# Minibinder mutations against a RelE/ParE family toxin

The target was a type II toxin-antitoxin system RelE/ParE family toxin from Flavobacteriaceae.

Target sequence: MGQVVWSKRSTINLKRIWNFYVKRLKTVSGANSVINGIKKTGDALSIDVLYQTEENLKSNQYRAVYKHFKIIYKIKDNRVLILQIFDSRQTPDKLKS

Starting binder sequence: NDEEEDEEDEEDEEVNFNIAELIIMFMVDDAQELKREIKRYIKDGDMNEEELKKLLKEYRDELKELKFQAFQSAVDNKLSPETVKAVIKVLLN

The predicted pose of the binder on its target:
Amino acid sequence: MGQVVWSKRSTINLKRIWNFYVKRLKTVSGANSVINGIKKTGDALSIDVLYQTEENLKSNQYRAVYKHFKIIYKIKDNRVLILQIFDSRQTPDKLKS
Amino acid sequence: NDEEEDEEDEEDEEVNFNIAELIIMFMVDDAQELKREIKRYIKDGDMNEEELKKLLKEYRDELKELKFQAFQSAVDNKLSPETVKAVIKVLLN
Repeated sequence: MGQVVWSKRSTINLKRIWNFYVKRLKTVSGANSVINGIKKTGDALSIDVLYQTEENLKSNQYRAVYKHFKIIYKIKDNRVLILQIFDSRQTPDKLKS
Repeated sequence: NDEEEDEEDEEDEEVNFNIAELIIMFMVDDAQELKREIKRYIKDGDMNEEELKKLLKEYRDELKELKFQAFQSAVDNKLSPETVKAVIKVLLN
């Protein structure tokens, strides 16, 4: 089973999401739960099971979904590289590598 | 100018992180922001007393959770020295 690695941008995305949920839930434990769920979903990805590509993504980029979030990743050196995480309600034409 | 700190050079740069350490740093940063917000409320003098009490409770509760999670992660040597220093600074202020 291939290794999953995370990009610097994806950790910045995680911080933005965490901040949003702290303000909405008014507890850090709820925000922590959301981040752990995203991490668990991303860590479960493998090169053997590829999800649908996004129309506005570069070639070899894929997405997985956790609740309202899209997890954008690619395959690099037989590993999953998590590139971005964003709210699925945003338009796909704003997705970048 | 030496004060430019907003360089973002590599979006695909791989990072190694422990999710517990990342969440701990999120809490450190948020606790510092809450402290600054509380100080601004007191300094500005237009403070709603009940809102200040809510902010103080949020701050105390966040520090309690930070202490709990940081100690658990530290027992396993899962925190970098930099993270430990940041946590200690927040908890002792």

All structures and outcomes were computed from predicted interfaces, not measured.

## Step 1: E11R+E13D+E65D

Predicted binding was much weaker with E11R+E13D+E65D than with the starting binder. Binder Glu11 had formed a salt bridge with target Arg9, whereas Arg11 found no stable partner, plausibly because like charges repel. Both new aspartates preserved the existing contacts.

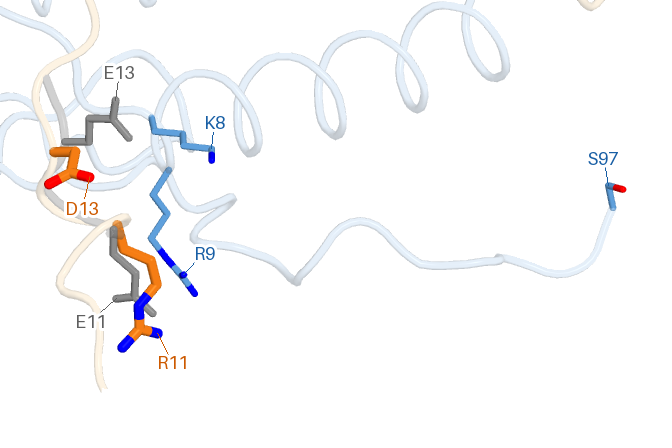
E11R and E13D are shown near target Lys8 and Arg9, with old side chains gray, new ones orange and target residues blue. The close-ups each come from a single predicted structure, whose polar contacts are dashed; only those that persist from model to model count as bonds in the text.

## Step 2: D12P+I23R+E58D+E62K

D12P+I23R+E58D+E62K was predicted to diminish binding. The proline added target Leu81, but binder position 23 lost target Ile35 and position 62 lost target Val28. Giving up those nonpolar contacts may have outweighed the gain.

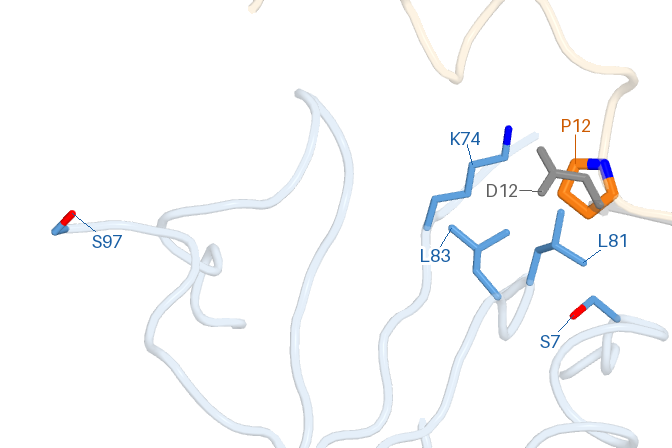
D12P is shown beside target Leu81 and Leu83.

## Step 3: E11M+I19F+F26L+E62P

This combination made predicted binding far weaker. The binder could not be placed reliably, leaving the cause uncertain. Methionine removed the charge that had paired with target Arg9, and proline may have disturbed the binder's third helix.

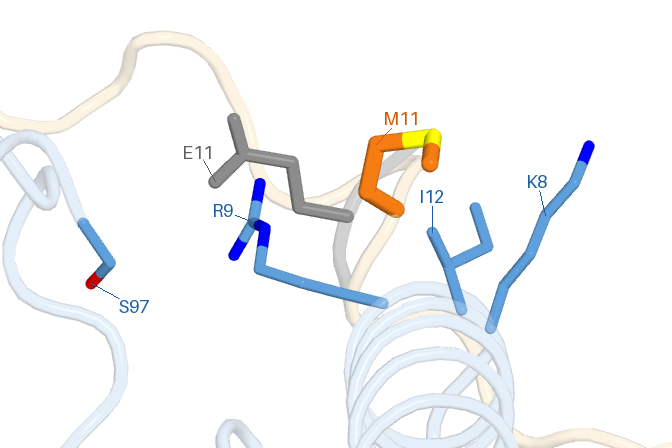
E11M appears with target Lys8, Arg9 and Ile12.

## Step 4: E14K+D29Y+D30Y+E58Q

These mutations were predicted to diminish binding sharply. The binder shifted, losing the salt bridges from its Glu14 to target Lys76 and Arg79 and from its Asp29 to target Lys15. Binder Tyr30 newly reached target Val22, apparently too little compensation.

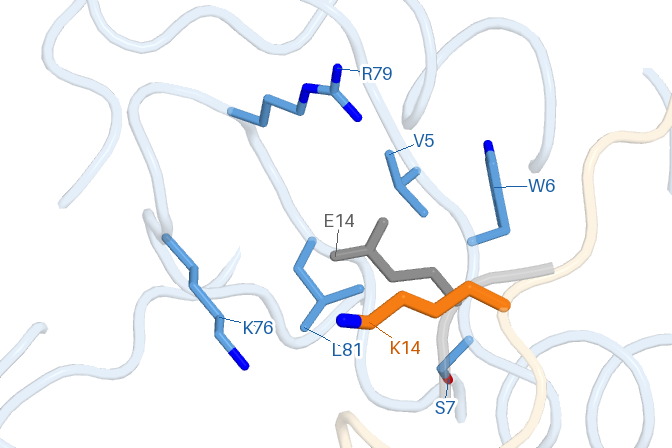
E14K is shown near target Val5, Lys76 and Arg79.

## Step 5: D2E+D12Y+D30L

Predicted binding was stronger with D2E+D12Y+D30L, which became the parent sequence. In the binder's loop, Asp12 had touched only target Leu83, while the larger Tyr12 also covered target Ser7 and Arg9. On the second helix, Leu30 replaced a charge beside target Trp18 with hydrocarbon, probably a better match for that ring. Binder Glu2 made no lasting contact.

Elsewhere, binder Leu22 gained target Thr11, and binder Gln69 replaced Glu62 against target Val28. No single mutation could be credited.

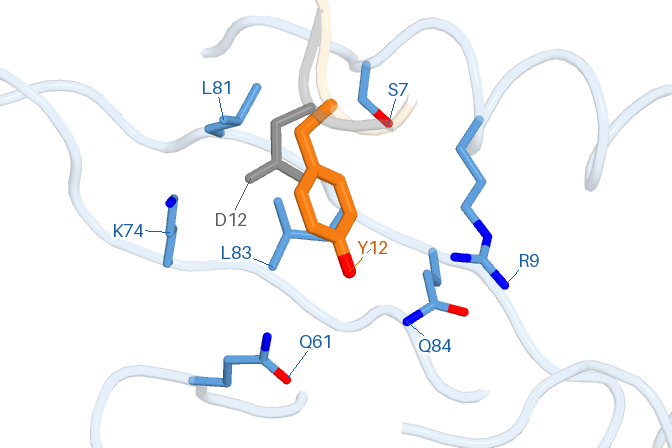
D12Y is shown among target Ser7, Arg9 and Leu83.

## Step 6: Y12G+I19Q+F26W+M27Y

Against the new parent sequence, predicted binding was much weaker, and no dependable arrangement emerged. Glycine removed the recently gained ring, while bulkier residues at binder positions 26 and 27 may have crowded target Trp18.

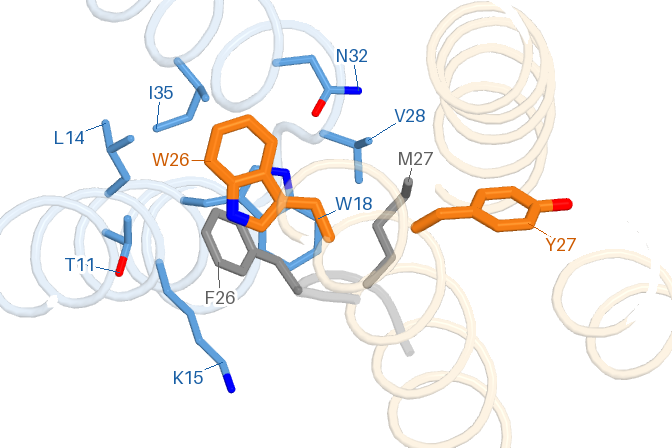
F26W and M27Y appear with target Leu14, Lys15, Trp18 and Val28.

## Step 7: E10Y+E11Q+E13D+L30P

E10Y+E11Q+E13D+L30P was predicted to diminish binding greatly. The binder's placement was uncertain, but its neutral Gln11 could not keep the salt bridge to target Arg9, and proline may have distorted the helix facing target Trp18.

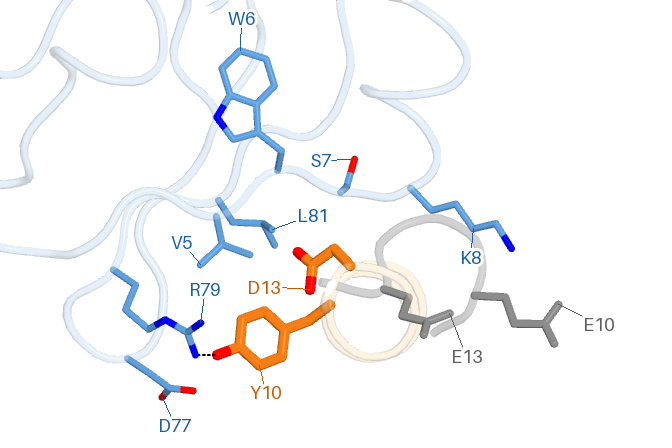
E13D and E10Y are shown with target Ser7, Lys8 and Arg79.

## Step 8: I19A+L22M+F26Y+E65R

Far weaker predicted binding followed these mutations, with no trustworthy pose to explain it. Alanine shortened the side chain that had met target Lys39, and tyrosine added a hydroxyl where binder Phe26 had rested against target Leu14, Lys15 and Trp18.

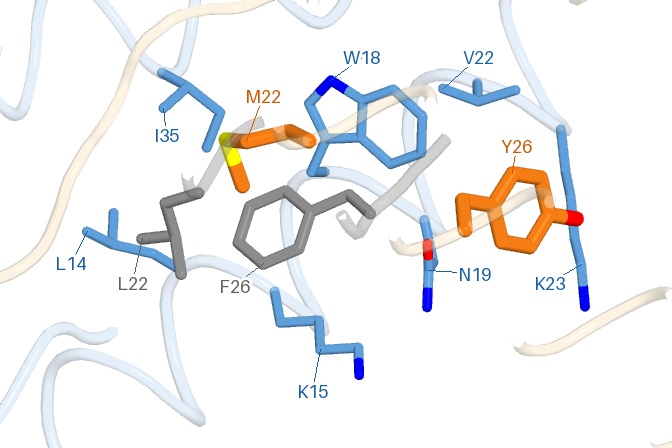
F26Y and L22M appear near target Leu14, Lys15 and Trp18.

## Step 9: E13L+I23L+D44S

Predicted binding was much weaker with E13L+I23L+D44S. Binder Leu13 retained the backbone hydrogen bond to target Lys8, and binder Leu23 still met target Asn32 and Ile35. Binder Leu22 lost target Thr11, but the contacts did not explain so large a drop.

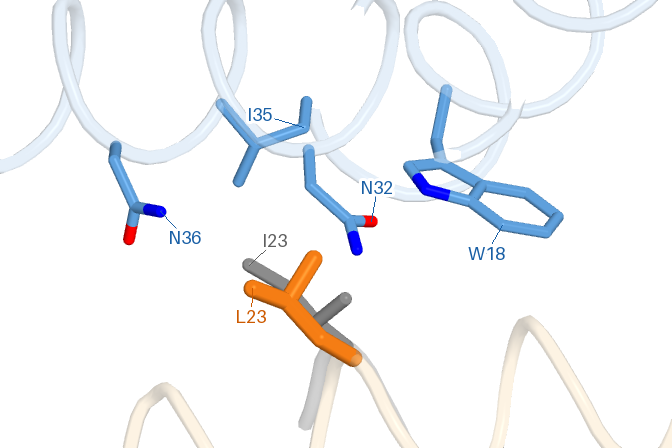
I23L is shown beside target Asn32 and Ile35.

## Step 10: V15N+F17Q+L22I+D29W

This set was predicted to diminish binding severely, and the complex was too uncertain to interpret. Polar amides probably substituted poorly for binder Val15 and Phe17, which had lain against target Lys8 and Trp6, respectively. Tryptophan also removed the charge paired with target Lys15.

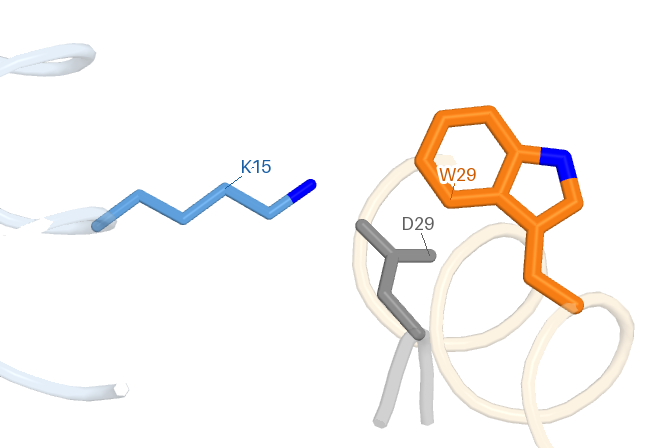
D29W is shown near target Lys15, with the variant overlaid on the parent sequence's pose.

## Step 11: E14D+F17L+L22I+E65D

E14D+F17L+L22I+E65D gave far weaker predicted binding and no reliable placement. Binder Phe17 had spanned target Trp6, Thr11 and Lys39, a surface leucine may have been too small to fill. The shorter binder Asp14 may also have struggled to reach target Arg79.

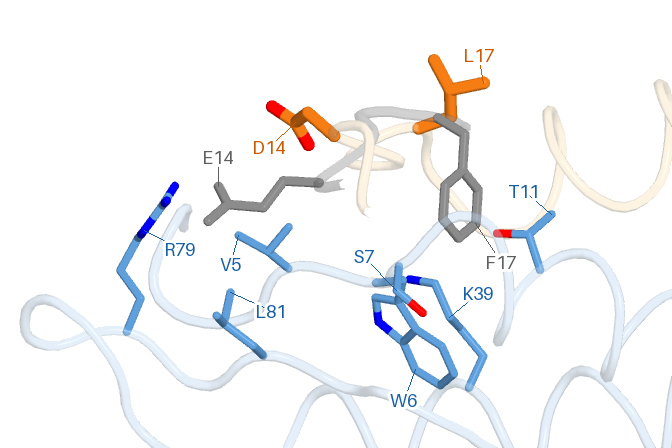
E14D and F17L appear with target Val5, Trp6, Lys39 and Arg79.

## Step 12: Y12R+E14G+V15P+I19A

Predicted binding was weaker after these mutations. The binder's loop slipped: backbone hydrogen bonds to target Lys8 and Trp6 passed from binder positions 13 and 15 to 12 and 14, perhaps because proline lacks an amide hydrogen. Binder Phe17 lost target Trp6 and Thr11, although binder Glu11 gained salt bridges to target Lys74 and Lys76.

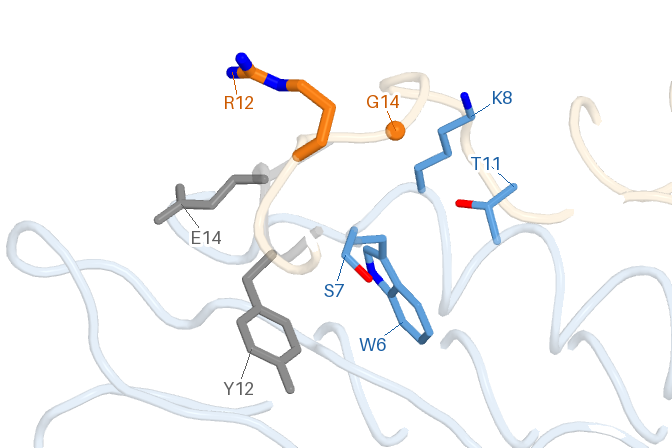
E14G and Y12R are shown near target Trp6 and Lys8, with the old binder overlaid on the new pose.

## Step 13: I23Y+F26I+D29W

I23Y+F26I+D29W was predicted to diminish binding sharply. Binder Trp29 took over the target Leu14, Lys15 and Trp18 patch from position 26, whose isoleucine met target Ile35 instead. Binder Tyr23 hydrogen-bonded to target Asn36, replacing the earlier packing. Binder Ile19, Leu22 and Met27 all lost contacts, suggesting that the shifted helix fitted poorly.

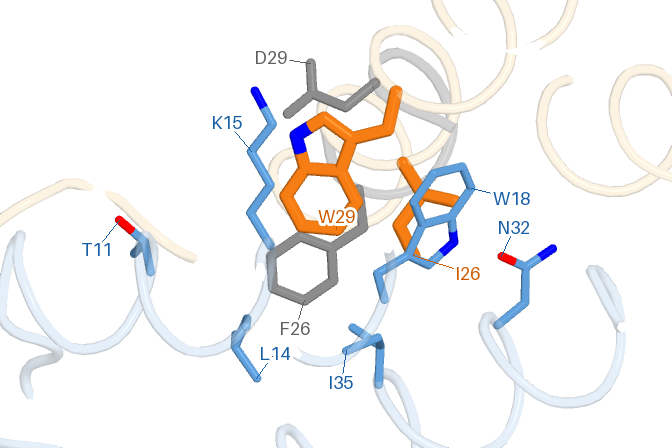
F26I and D29W appear near target Leu14, Lys15, Trp18 and Ile35, with the old binder superposed on the new pose.

## Step 14: E11Y+F26M+E65L+Q69A

Predicted binding was much weaker for this variant, whose position on the target was unresolved. Possible causes included losing the acid facing target Arg9 and exchanging a rigid ring for flexible methionine beside target Trp18.

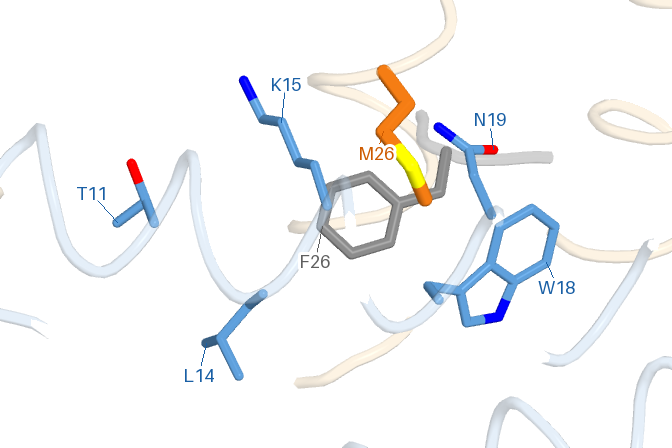
F26M is shown with target Leu14, Lys15 and Trp18.

## Step 15: E14L+F26L+L30W+E62I

E14L+F26L+L30W+E62I was predicted to boost binding and was carried forward as the parent sequence. Where binder Leu30 had touched only target Trp18, the broad Trp30 ring also reached target Val22 and Lys23. Binder Ile62 gained target Val28. Binder Leu14 gave up the salt bridge to target Arg79 but kept target Val5 and added Ser7.

The pose shifted, and the smaller binder Leu26 released target Leu14, which binder Phe17 and Leu22 picked up. Binder Asp29 lost its salt bridge to target Lys15. Wider nonpolar packing plausibly outweighed the lost charge pairs, though no mutation was tested alone.

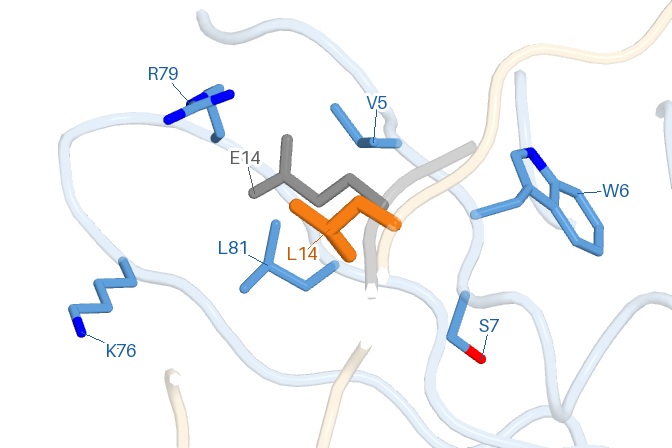
E14L is shown near target Val5, Ser7 and Arg79.

## Step 16: E13D+L14Y+F17H+I19T

Relative to the updated parent sequence, predicted binding was far weaker. Binder Tyr14 added target Trp6 and Leu81, but binder His17 made only a backbone hydrogen bond to target Lys39, and binder Thr19 lost target Ile35. More polar side chains at positions 17 and 19 probably suited this hydrophobic surface poorly.

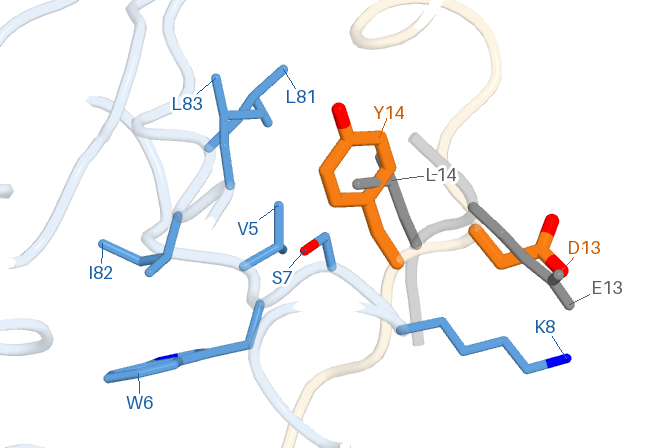
L14Y and E13D appear with target Val5, Trp6, Lys8 and Leu81.

## Step 17: Y12E+L14V+E65I+Q69K

These mutations were predicted to diminish binding. Binder Glu12 gained salt bridges to target Lys74 and Lys76, but the hydrogen bonds from binder Tyr12 to target Gln61 and binder Glu65 to target Asn32 disappeared. Binder Val14 no longer reached target Ser7, and binder Glu58 lost its salt bridge to target Lys26. The new charge pairs apparently could not compensate.

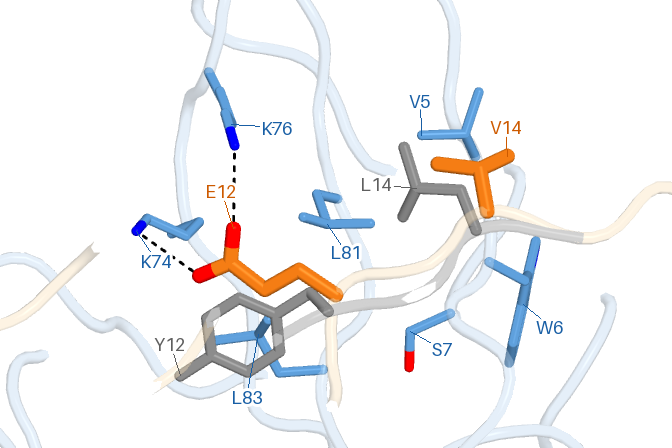
Y12E and L14V are shown near target Val5, Lys74, Lys76 and Leu83.

## Step 18: D9K+E13L+L26F+W30G

Weaker predicted binding followed D9K+E13L+L26F+W30G. Binder Phe26 added target Leu14 and Ile35, and binder Asp29 paired again with target Lys15. However, binder Gly30 only grazed target Trp18, and binder Leu13 lost the backbone hydrogen bond to target Lys8. Those losses probably dominated.

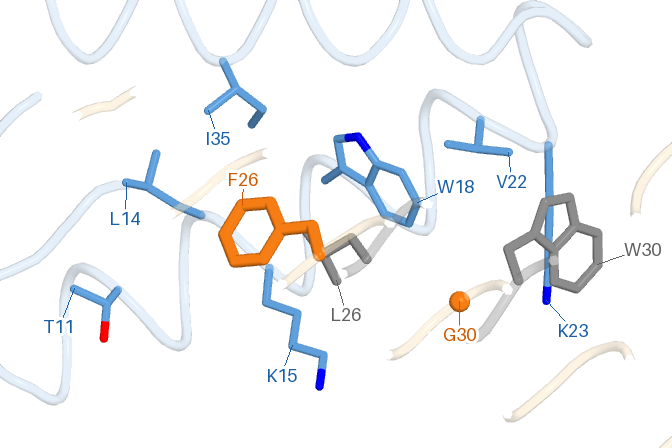
L26F and W30G appear with target Leu14, Trp18, Val22 and Lys23.

## Final design: D2E+D12Y+E14L+F26L+D30W+E62I

The best design came from step 15 and built on step 5. Its interface was modelled confidently, and its predicted binding was much stronger than the starting binder's.

Final binder sequence: NEEEEDEEDEEYELVNFNIAELIIMLMVDWAQELKREIKRYIKDGDMNEEELKKLLKEYRDILKELKFQAFQSAVDNKLSPETVKAVIKVLLN

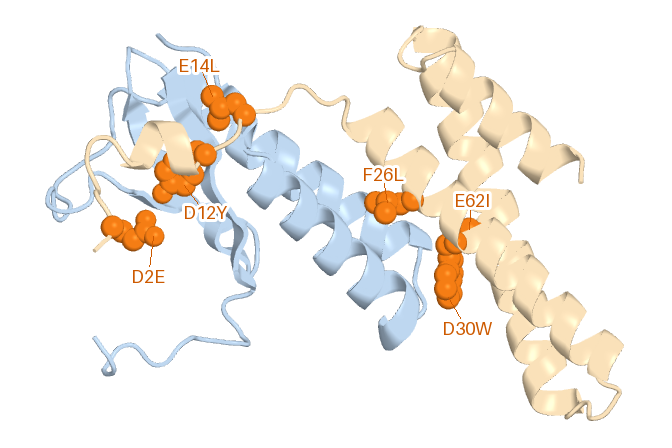
The final complex is shown with the target pale blue, the binder pale orange and side chains that differ from the start as orange spheres.

## What the predictions favored

The predictions favored a binder loop whose backbone at positions 13 and 15 paired with target Lys8 and Trp6. Beside these, binder Tyr12 offered a hydrogen bond to target Gln61 and packing against target Leu83, while binder Leu14 covered target Val5.

Hydrophobic binder residues carried the center: aromatic Phe17 against target Trp6, branched Ile19 and Ile23 against target Ile35, Leu22 against target Leu14, and Leu26, Met27 and a large Trp30 around target Trp18. Binder position 26 accepted phenylalanine or leucine, depending on accompanying mutations. On the third helix, nonpolar Ile62 met target Val28, while binder Glu58 and Glu65 made polar contacts with target Lys26 and Asn32.

Because mutations came in groups, the warnings remained inferences. The predictions disfavored replacing binder Glu13, Phe17, Ile19 or Ile23, introducing proline or glycine at the interface, and removing salt bridges without gaining substantial packing.